A tryptophan on a β-strand was the landmark of this site on the target, a DUF5615 family PIN-like protein from Gemmatimonadota. The binder was a nanobody, numbered here sequentially along its chain rather than by an antibody scheme. All the structures and binding effects below were predicted by computation, and none was measured.

Target sequence: MSPPLLFDVHVHHGACARLREAGIDAVHGGDEGLGGADDLDVLLAAAEEGRVVVTRNYQDFAPLVEELVRRGREFPGVLFLSPAIPPSDLAAHVRALSACSEAAADGNPVRNTYGWVGPA

Starting nanobody: QVQLQESGGGLVQAGGSLRLSCAASGRLDSNYAAGWFRKAPGKEREFVAAIIFAGDYTYYADSVKGRFAFSRDNAKNTVYLQMNSLKPEDTAVYYCVAVKLGFFRTRTEEYYDYWGQGTQVTVSS

Predicted starting complex, target first:
């Protein structure tokens, strides 16, 4: 099963409810009061709840992850959504993250790092 | 299925350059990542470089950053690794790898489904 997820505010909002119906614990940063938070604050908020951050913003999040790794700081991880998943396509998000959940049989494969999710 | 064939390896003096090629038999579209791993004698296989085709995001091991450059030619279904300023410690068998994106970690060899046979690069001092 997928680890619990937190969607960065720019990721498709409507996909969270559909993922929860499919048994994937997902919340959206907009619903968690993170609409104005910087990216480190998003990572730290997600870590407080044991959630992997889901984002399209590789440029800003990847350096933060690398810094956390250098410091030996534990965090649940980050999943980058491939640009091949259209940002407005709810069903594509659900298919991709559901397929990712099936592949992650060992709990959290992105603990203390990041991974990529492509279209299913 | 994807089959990968490396070429371009050989013997080169330290400070020299080589360009590795990897031709794919199956279509590597925007749903794929490709990369290079290397195996030196007495060492475990290690990540060298990768590219996420959607968005052309590239990744490099710290040991090769600034010296190696990953590129691709979609029309030829081929990826390349330009290796500059080569050092004796770059001596290894270099493997082309690929995976269709679902979930994967770029630096972790177990996530790559397709592997070439490898090409030897030998850097003499």
């Amino acid at each position: 099963m997928s680890p619990p997820l937190l969607f960065d505010v720019h990721v498709h909002h409507g996909a969270c409810a559909r993922l929860r119906e499919a048994g994937i614990d997902a919340v959206h940063g907009g619903d968690e009061g993170l609409g104005g938070a910087d990216d480190l604050d998003v990572l730290l908020a997600a870590a407080e709840e044991g959630r992997v951050v889901v984002t399209r913003n590789y440029q800003d999040f990847a350096p933060l992850v690398e810094e956390l790794v250098r410091r030996g700081r534990e965090f649940p991880g980050v999943l980058f959504l491939s640009p091949a998943i259209p940002p407005s396509d709810l069903a594509a998000h659900v298919r991709a993250l559901s397929a990712c959940s099936e592949a992650a049989a060992d709990g959290n494969p992105v603990r203390n790092t990041y991974g990529w999710v492509g279209p299913a | 299925q994807v089959q990968l064939q490396e070429s371009g390896g050989g013997l080169v003096q330290a400070g020299g350059s080589l360009r590795l090629s990897c031709a794919a038999s199956g279509r590597l579209d925007s749903n794929y990542a490709a990369g290079w791993f290397r195996k030196a004698p007495g060492k475990e296989r290690e990540f060298v470089a990768a590219i996420i085709f959607a968005g052309d995001y590239t990744y490099y091991a710290d040991s090769v950053k600034g010296r190696f450059a990953f590129s691709r030619d979609n029309a030829k279904n081929t990826v390349y690794l330009q290796m500059n300023s080569l050092k004796p410690e770059d001596t290894a068998v270099y493997y082309c790898v690929a995976v269709k994106l679902g979930f994967f970690r770029t630096r972790t060899e177990e996530y790559y489904d397709y592997w070439g046979q490898g090409t030897q690069v030998t850097v003499s001092s």

That tryptophan, Trp116, met two nanobody loops in the starting model. CDR2 covered it along with the target's Tyr58, Pro83 and Ala84. CDR3 made backbone hydrogen bonds to the target's Trp116 and Gly118 and reached a nonpolar patch around Leu79. This design served as the first running best.

## Tyr57Phe

Tyr57 in CDR2 lay against the target's Tyr58, Pro83 and Trp116, and Tyr57Phe removed only its hydroxyl. The predicted effect was inconsequential, so the replacement was not kept. Phenylalanine touched the same residues, which suggested that the ring did the packing and the hydroxyl added little.

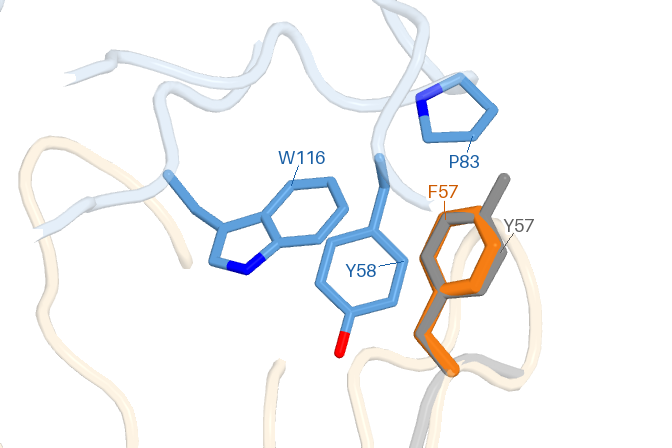
Tyr57Phe, with the old side chain in gray, the new one in orange, and the target's Tyr58, Pro83 and Trp116 in blue. Throughout, dashed lines are the polar contacts of just the one model drawn; the text follows the consensus of the predictions, so the two can differ.

## Phe103Asp

Phe103Asp put a carboxylate where a CDR3 ring had nestled among the target's Leu79, Cys100, Pro109 and Val110. Modelling suggested looser binding than for the running best. The variant had no reliable pose, probably because aspartate gave up the hydrophobic packing and would have to shed water with no compensating charge in that patch.

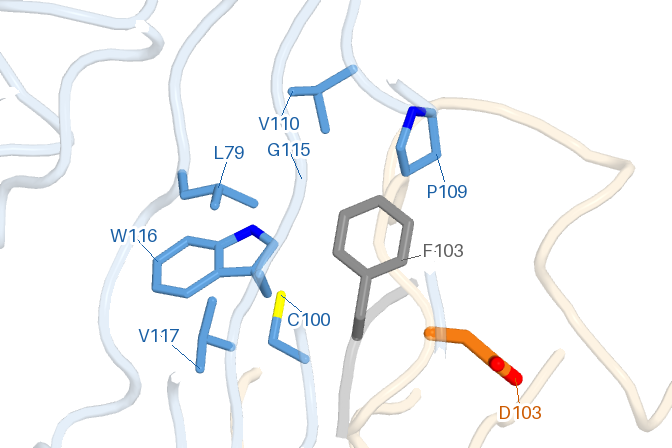
Phe103Asp among target residues including Leu79, Cys100, Pro109 and Val110.

## Gly55Gln

Gly55 in CDR2 only grazed the target's Pro83, and Gly55Gln gave it a long polar side chain. Predicted affinity came out lower than before. The nanobody could not be placed with confidence, so any explanation was tentative, but glutamine may have been too large or too polar for this spot.

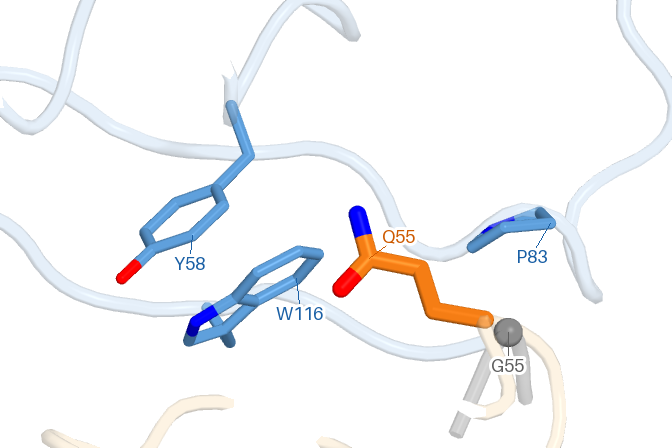
Gly55Gln beside the target's Tyr58, Pro83 and Trp116.

## Gly102Val

Gly102Val added a branched side chain to a CDR3 residue whose backbone hydrogen-bonded to that of the target's Gly118. Computed binding was unaffected, and glycine stayed. Valine preserved the bond and added contact with the target's Ala99, so the main chain seemed to be what counted here.

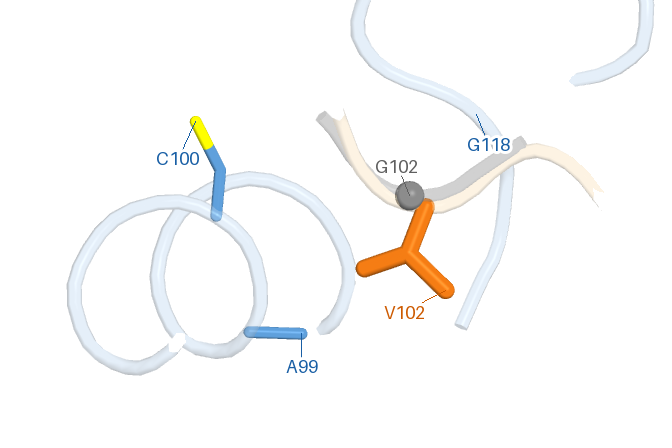
Gly102Val with the target's Ala99, Cys100 and Gly118.

## Ala54Val

Ala54 in CDR2 rested on the target loop residues Pro83 and Ala84, and Ala54Val enlarged it by two methyl groups. The prediction judged this detrimental. No dependable complex emerged. A plausible reading was that alanine already filled the space against the loop, leaving no room for a branch.

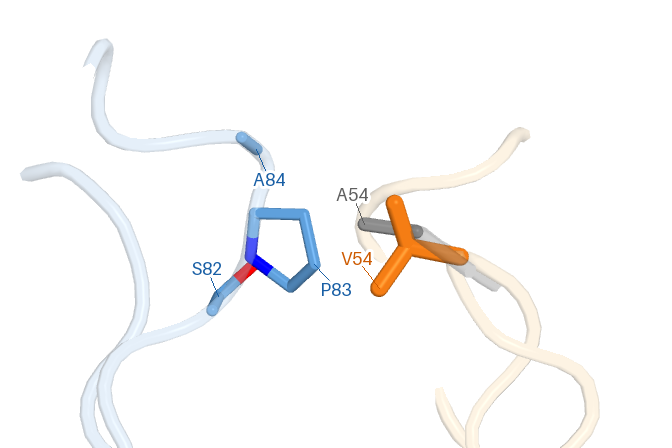
Ala54Val next to the target's Ser82, Pro83 and Ala84.

## Ile52Thr

Ile52 in CDR2 leaned on the target's Trp116. Ile52Thr kept the β-branch in a smaller, more polar side chain. The model suggested that this loosened binding, and it left the binding geometry uncertain. Threonine probably covered less of the indole and brought a hydroxyl to a contact better served by hydrocarbon.

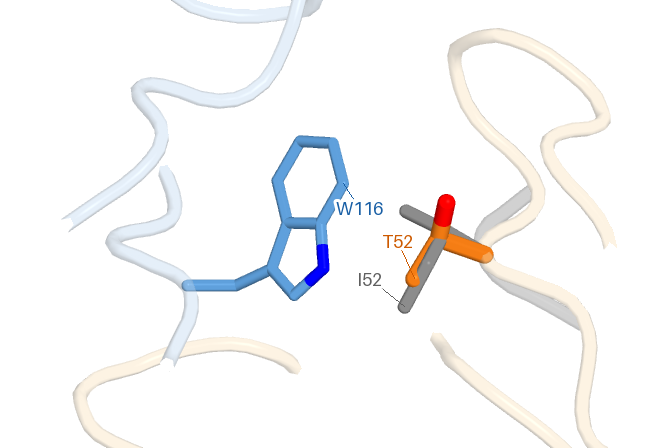
Ile52Thr beside the target's Trp116.

## Phe103Tyr

Phe103Tyr added a hydroxyl to the CDR3 ring that contacted the target's Leu79, Cys100, Pro109 and Val110. Expected affinity fell below that of the running best, with no trustworthy pose to inspect. Aromatic character alone was apparently insufficient. Taken with the aspartate result, this pointed to a patch that disfavored polar groups and perhaps lacked space at the ring's tip.

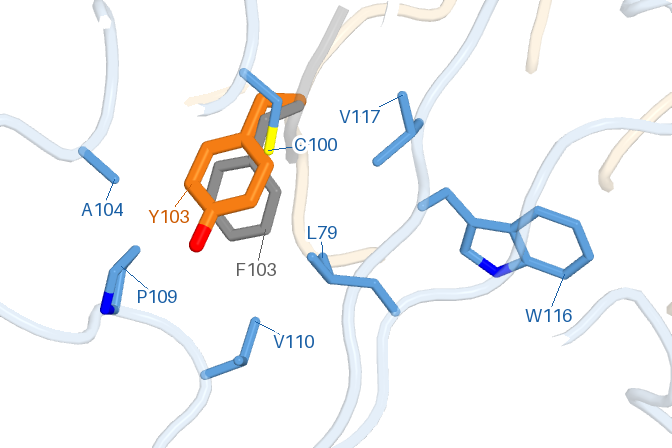
Phe103Tyr among target residues including Leu79, Cys100, Ala104, Pro109 and Val110.

## Tyr57Met

Tyr57Met substituted a flexible thioether for the CDR2 ring touching the target's Tyr58, Pro83 and Trp116. Predicted binding was diminished, and the complex was poorly defined. Since phenylalanine had been tolerated, the position seemed to need a flat, rigid ring more than hydrophobicity in general.

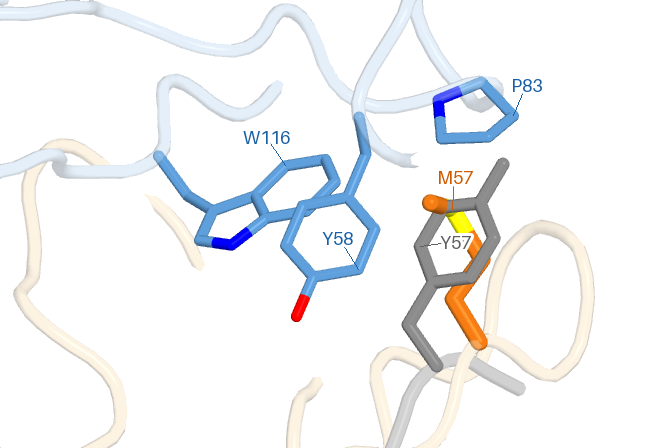
Tyr57Met with the target's Tyr58, Pro83 and Trp116.

## Ser30Met

Ser30 in CDR1 just brushed the target's Ala84, and Ser30Met extended its reach. The computed verdict was neutral, so serine remained. Methionine did settle against Ala84, but the nanobody's Ala54 lost its own contact with that residue. One small contact may simply have been traded for another.

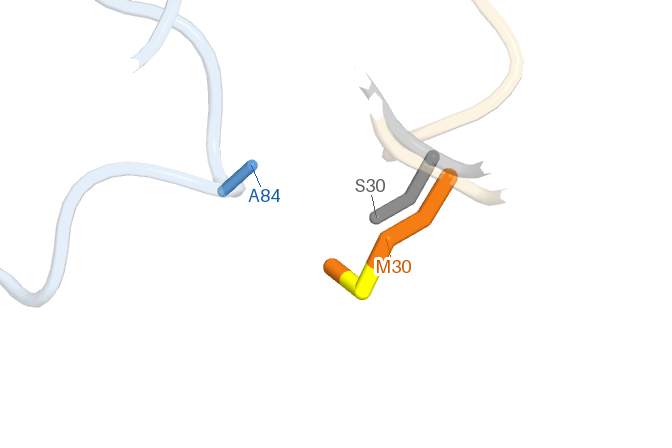
Ser30Met near the target's Ala84.

## Ala54Met

Ala54Met placed a long, unbranched side chain where the CDR2 methyl group met the target's Pro83 and Ala84. Modelling indicated weaker binding than for the running best and gave no convincing arrangement. Methionine is nonpolar and can bend in ways valine cannot, so size looked like the problem they shared.

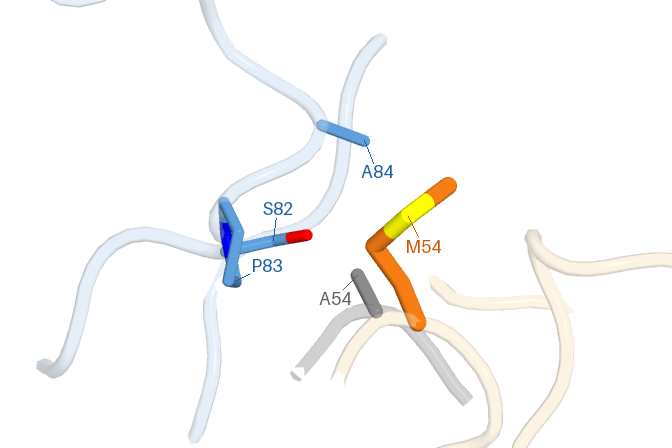
Ala54Met beside the target's Ser82, Pro83 and Ala84.

## Tyr59Lys

Tyr59 in CDR2 contacted the target's Tyr58, Tyr114 and Trp116 and also hydrogen-bonded to Trp116. Tyr59Lys exchanged the ring for a flexible cation. The model left affinity about where it was, and tyrosine was retained. In place of the old contacts, lysine formed a salt bridge with the target's Glu66, which may have offset their loss.

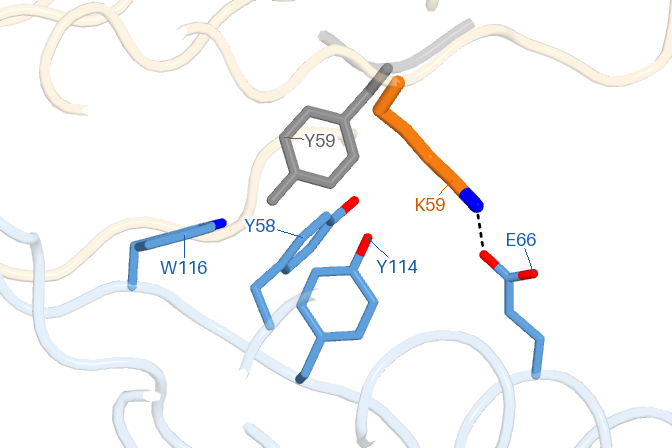
Tyr59Lys with the target's Tyr58, Glu66, Tyr114 and Trp116.

## Ala54Arg

Ala54Arg brought both bulk and charge to the CDR2 position resting on the target's Pro83 and Ala84. Binding was predicted to suffer, and no pose could be trusted. Branched, flexible and charged replacements had now all fared worse than alanine, making lack of room the simplest inference.

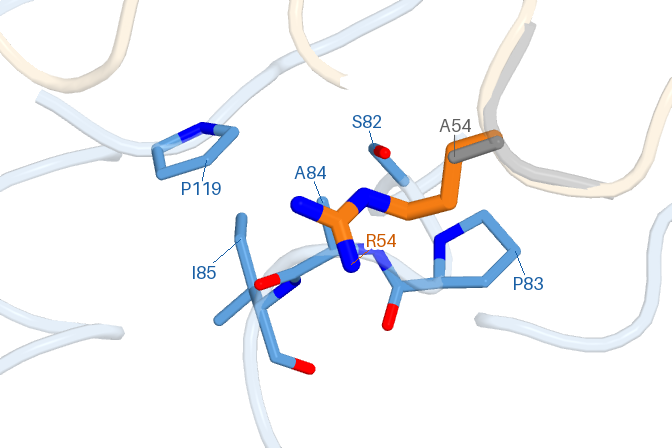
Ala54Arg laid onto the earlier design's pose, with the target's Ser82, Pro83, Ala84, Ile85 and Pro119.

## Ser30Asp

Ser30Asp introduced a negative charge where CDR1 made glancing contact with the target's Ala84. The prediction rated the variant about equal to the running best, and it was not adopted. Aspartate touched Ala84 just as lightly, consistent with a rim position where a charge could stay in water.

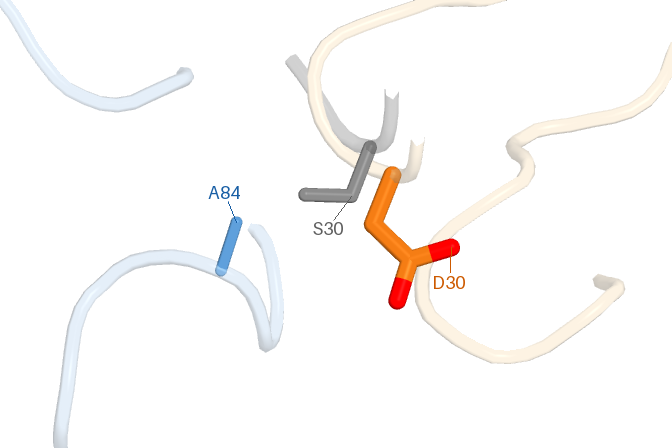
Ser30Asp near the target's Ala84.

## Ile52Glu

Ile52Glu swapped the CDR2 hydrocarbon lying against the target's Trp116 for an acid. The calculation suggested looser binding and did not settle on a credible complex. As with threonine, the likely cost was losing nonpolar cover for the tryptophan, here compounded by a charge that would resist burial.

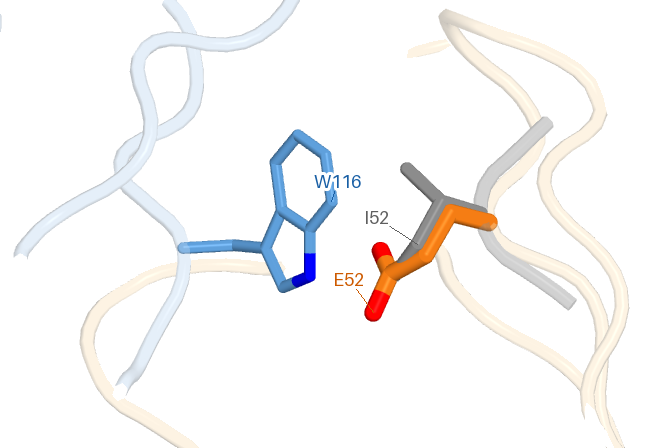
Ile52Glu beside the target's Trp116.

## Thr106Ile

Thr106 in CDR3 had only marginal contact with the target's Trp116. Thr106Ile kept its β-branch while making it larger and nonpolar. Modelled affinity was higher than before, and this variant became the running best. Isoleucine made no persistent contact with the target in this model, so the contacts did not explain the gain. An effect on the shape of CDR3 was one possibility.

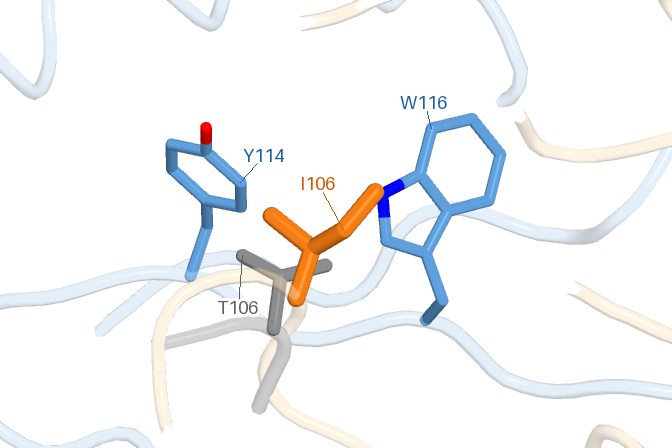
Thr106Ile with the target's Tyr114 and Trp116.

## Gly55Ala

On the Thr106Ile background, Gly55Ala added a methyl group to the CDR2 glycine that skimmed the target's Pro83. Predicted binding was enhanced, and the replacement was carried forward.

Ala55 fitted against the target's Tyr58, Pro83 and Trp116, and its backbone hydrogen-bonded to Tyr58. Elsewhere, the nanobody's Arg107 gained a salt bridge with the target's Glu66. There were losses too: the nanobody's Tyr57 left the target's Pro83 and Trp116, and its Tyr59 left the target's Tyr58. A methyl probably filled a small nonpolar gap that glutamine had not suited, and it may also have steadied the loop.

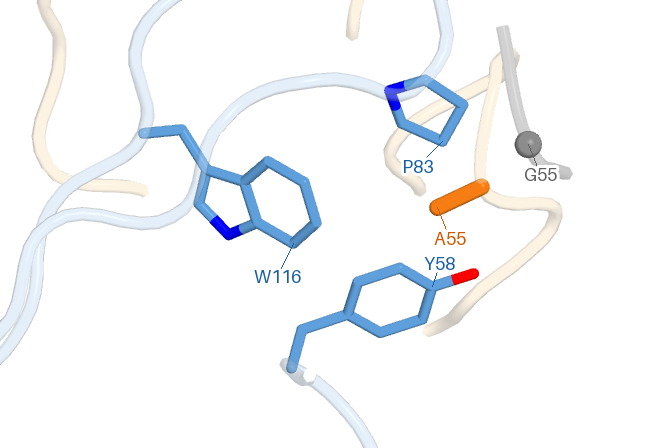
Gly55Ala among the target's Tyr58, Pro83 and Trp116.

## Phe104Gly

Phe104 in CDR3 both lay against the target's Trp116 and shared a backbone hydrogen bond with it. Phe104Gly removed the whole side chain. Relative to Gly55Ala/Thr106Ile, the predicted effect was detrimental, and the variant was dropped.

Glycine only grazed the target's Gly115 and Trp116. Its backbone bond was gone, as was the one between the nanobody's Gly102 and the target's Gly118. The nanobody's Leu101 and Phe103 picked up contacts with the target's Trp116 and Ala104, respectively, apparently without making up the difference. Glycine's flexibility may have let this stretch of backbone slip out of alignment.

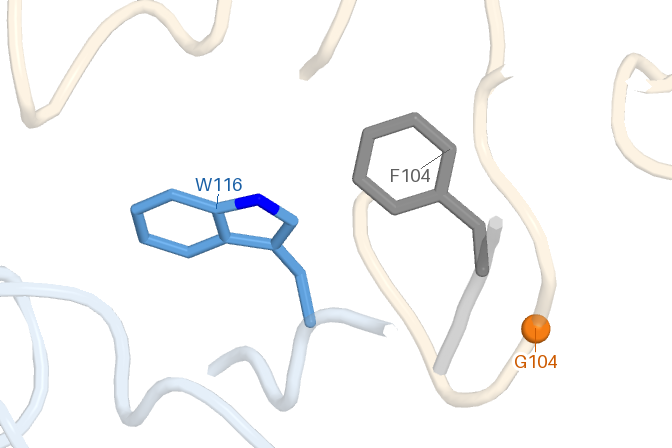
Phe104Gly beside the target's Trp116.

## Phe104Ile

Phe104Ile put a β-branched aliphatic residue at the same CDR3 position, where phenylalanine had packed against the target's Trp116 and bonded to its backbone. The modelled complex suggested far tighter binding than for Gly55Ala/Thr106Ile, and this variant became the running best.

Isoleucine kept the backbone bond without the side-chain packing. Elsewhere, the nanobody's Asn31 reached the target's Pro119, its Tyr57 met the target's Ala62, and its Arg107 hydrogen-bonded to the target's Tyr114. The ring was therefore dispensable in the model. Because β-branched residues favor an extended backbone, isoleucine may have held the pairing geometry that glycine relaxed, while letting the nanobody seat more closely.

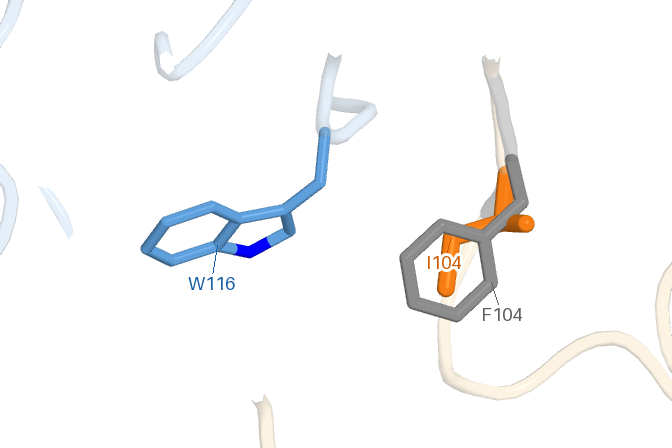
Phe104Ile beside the target's Trp116.

## The final design and what the target favored

The overall best was Gly55Ala/Phe104Ile/Thr106Ile, predicted to bind far better than the start, with a confidently modelled interface.

Final nanobody: QVQLQESGGGLVQAGGSLRLSCAASGRLDSNYAAGWFRKAPGKEREFVAAIIFAADYTYYADSVKGRFAFSRDNAKNTVYLQMNSLKPEDTAVYYCVAVKLGFIRIRTEEYYDYWGQGTQVTVSS

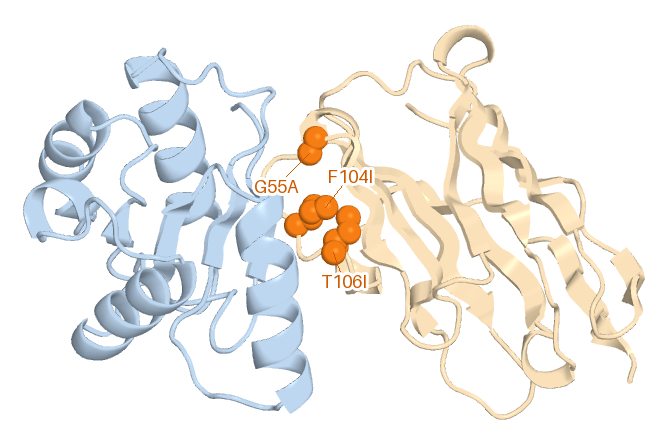
The whole final complex, with the target in pale blue, the nanobody in pale orange, and the side chains that differ from the start as orange spheres.

In this complex, the nanobody's Ile106 now lay against the target's Tyr114. The framework also took part: Asp62 formed a salt bridge with the target's Arg70, although the nanobody's Lys65 put a like charge near that same arginine.

Overall, the predictions favored a binder that surrounded the target's Trp116 with closely fitted nonpolar side chains and paired with its backbone. In CDR2, that meant hydrophobic isoleucine at 52, alanine at both 54 and 55, and an aromatic ring at 57. In CDR3, it meant phenylalanine at 103 for the nonpolar patch, backbone hydrogen bonds from 102 and 104, and isoleucine at 104 and 106, with Arg107 reaching the target's Glu66 and Tyr114.

Binder positions 30, 59 and 102 tolerated the replacements tried, without predicted benefit. The changes to avoid, according to the models, were polar or charged groups at 52 and 103, side chains larger than alanine at 54, a long polar one at 55, loss of the ring at 57, and glycine at 104.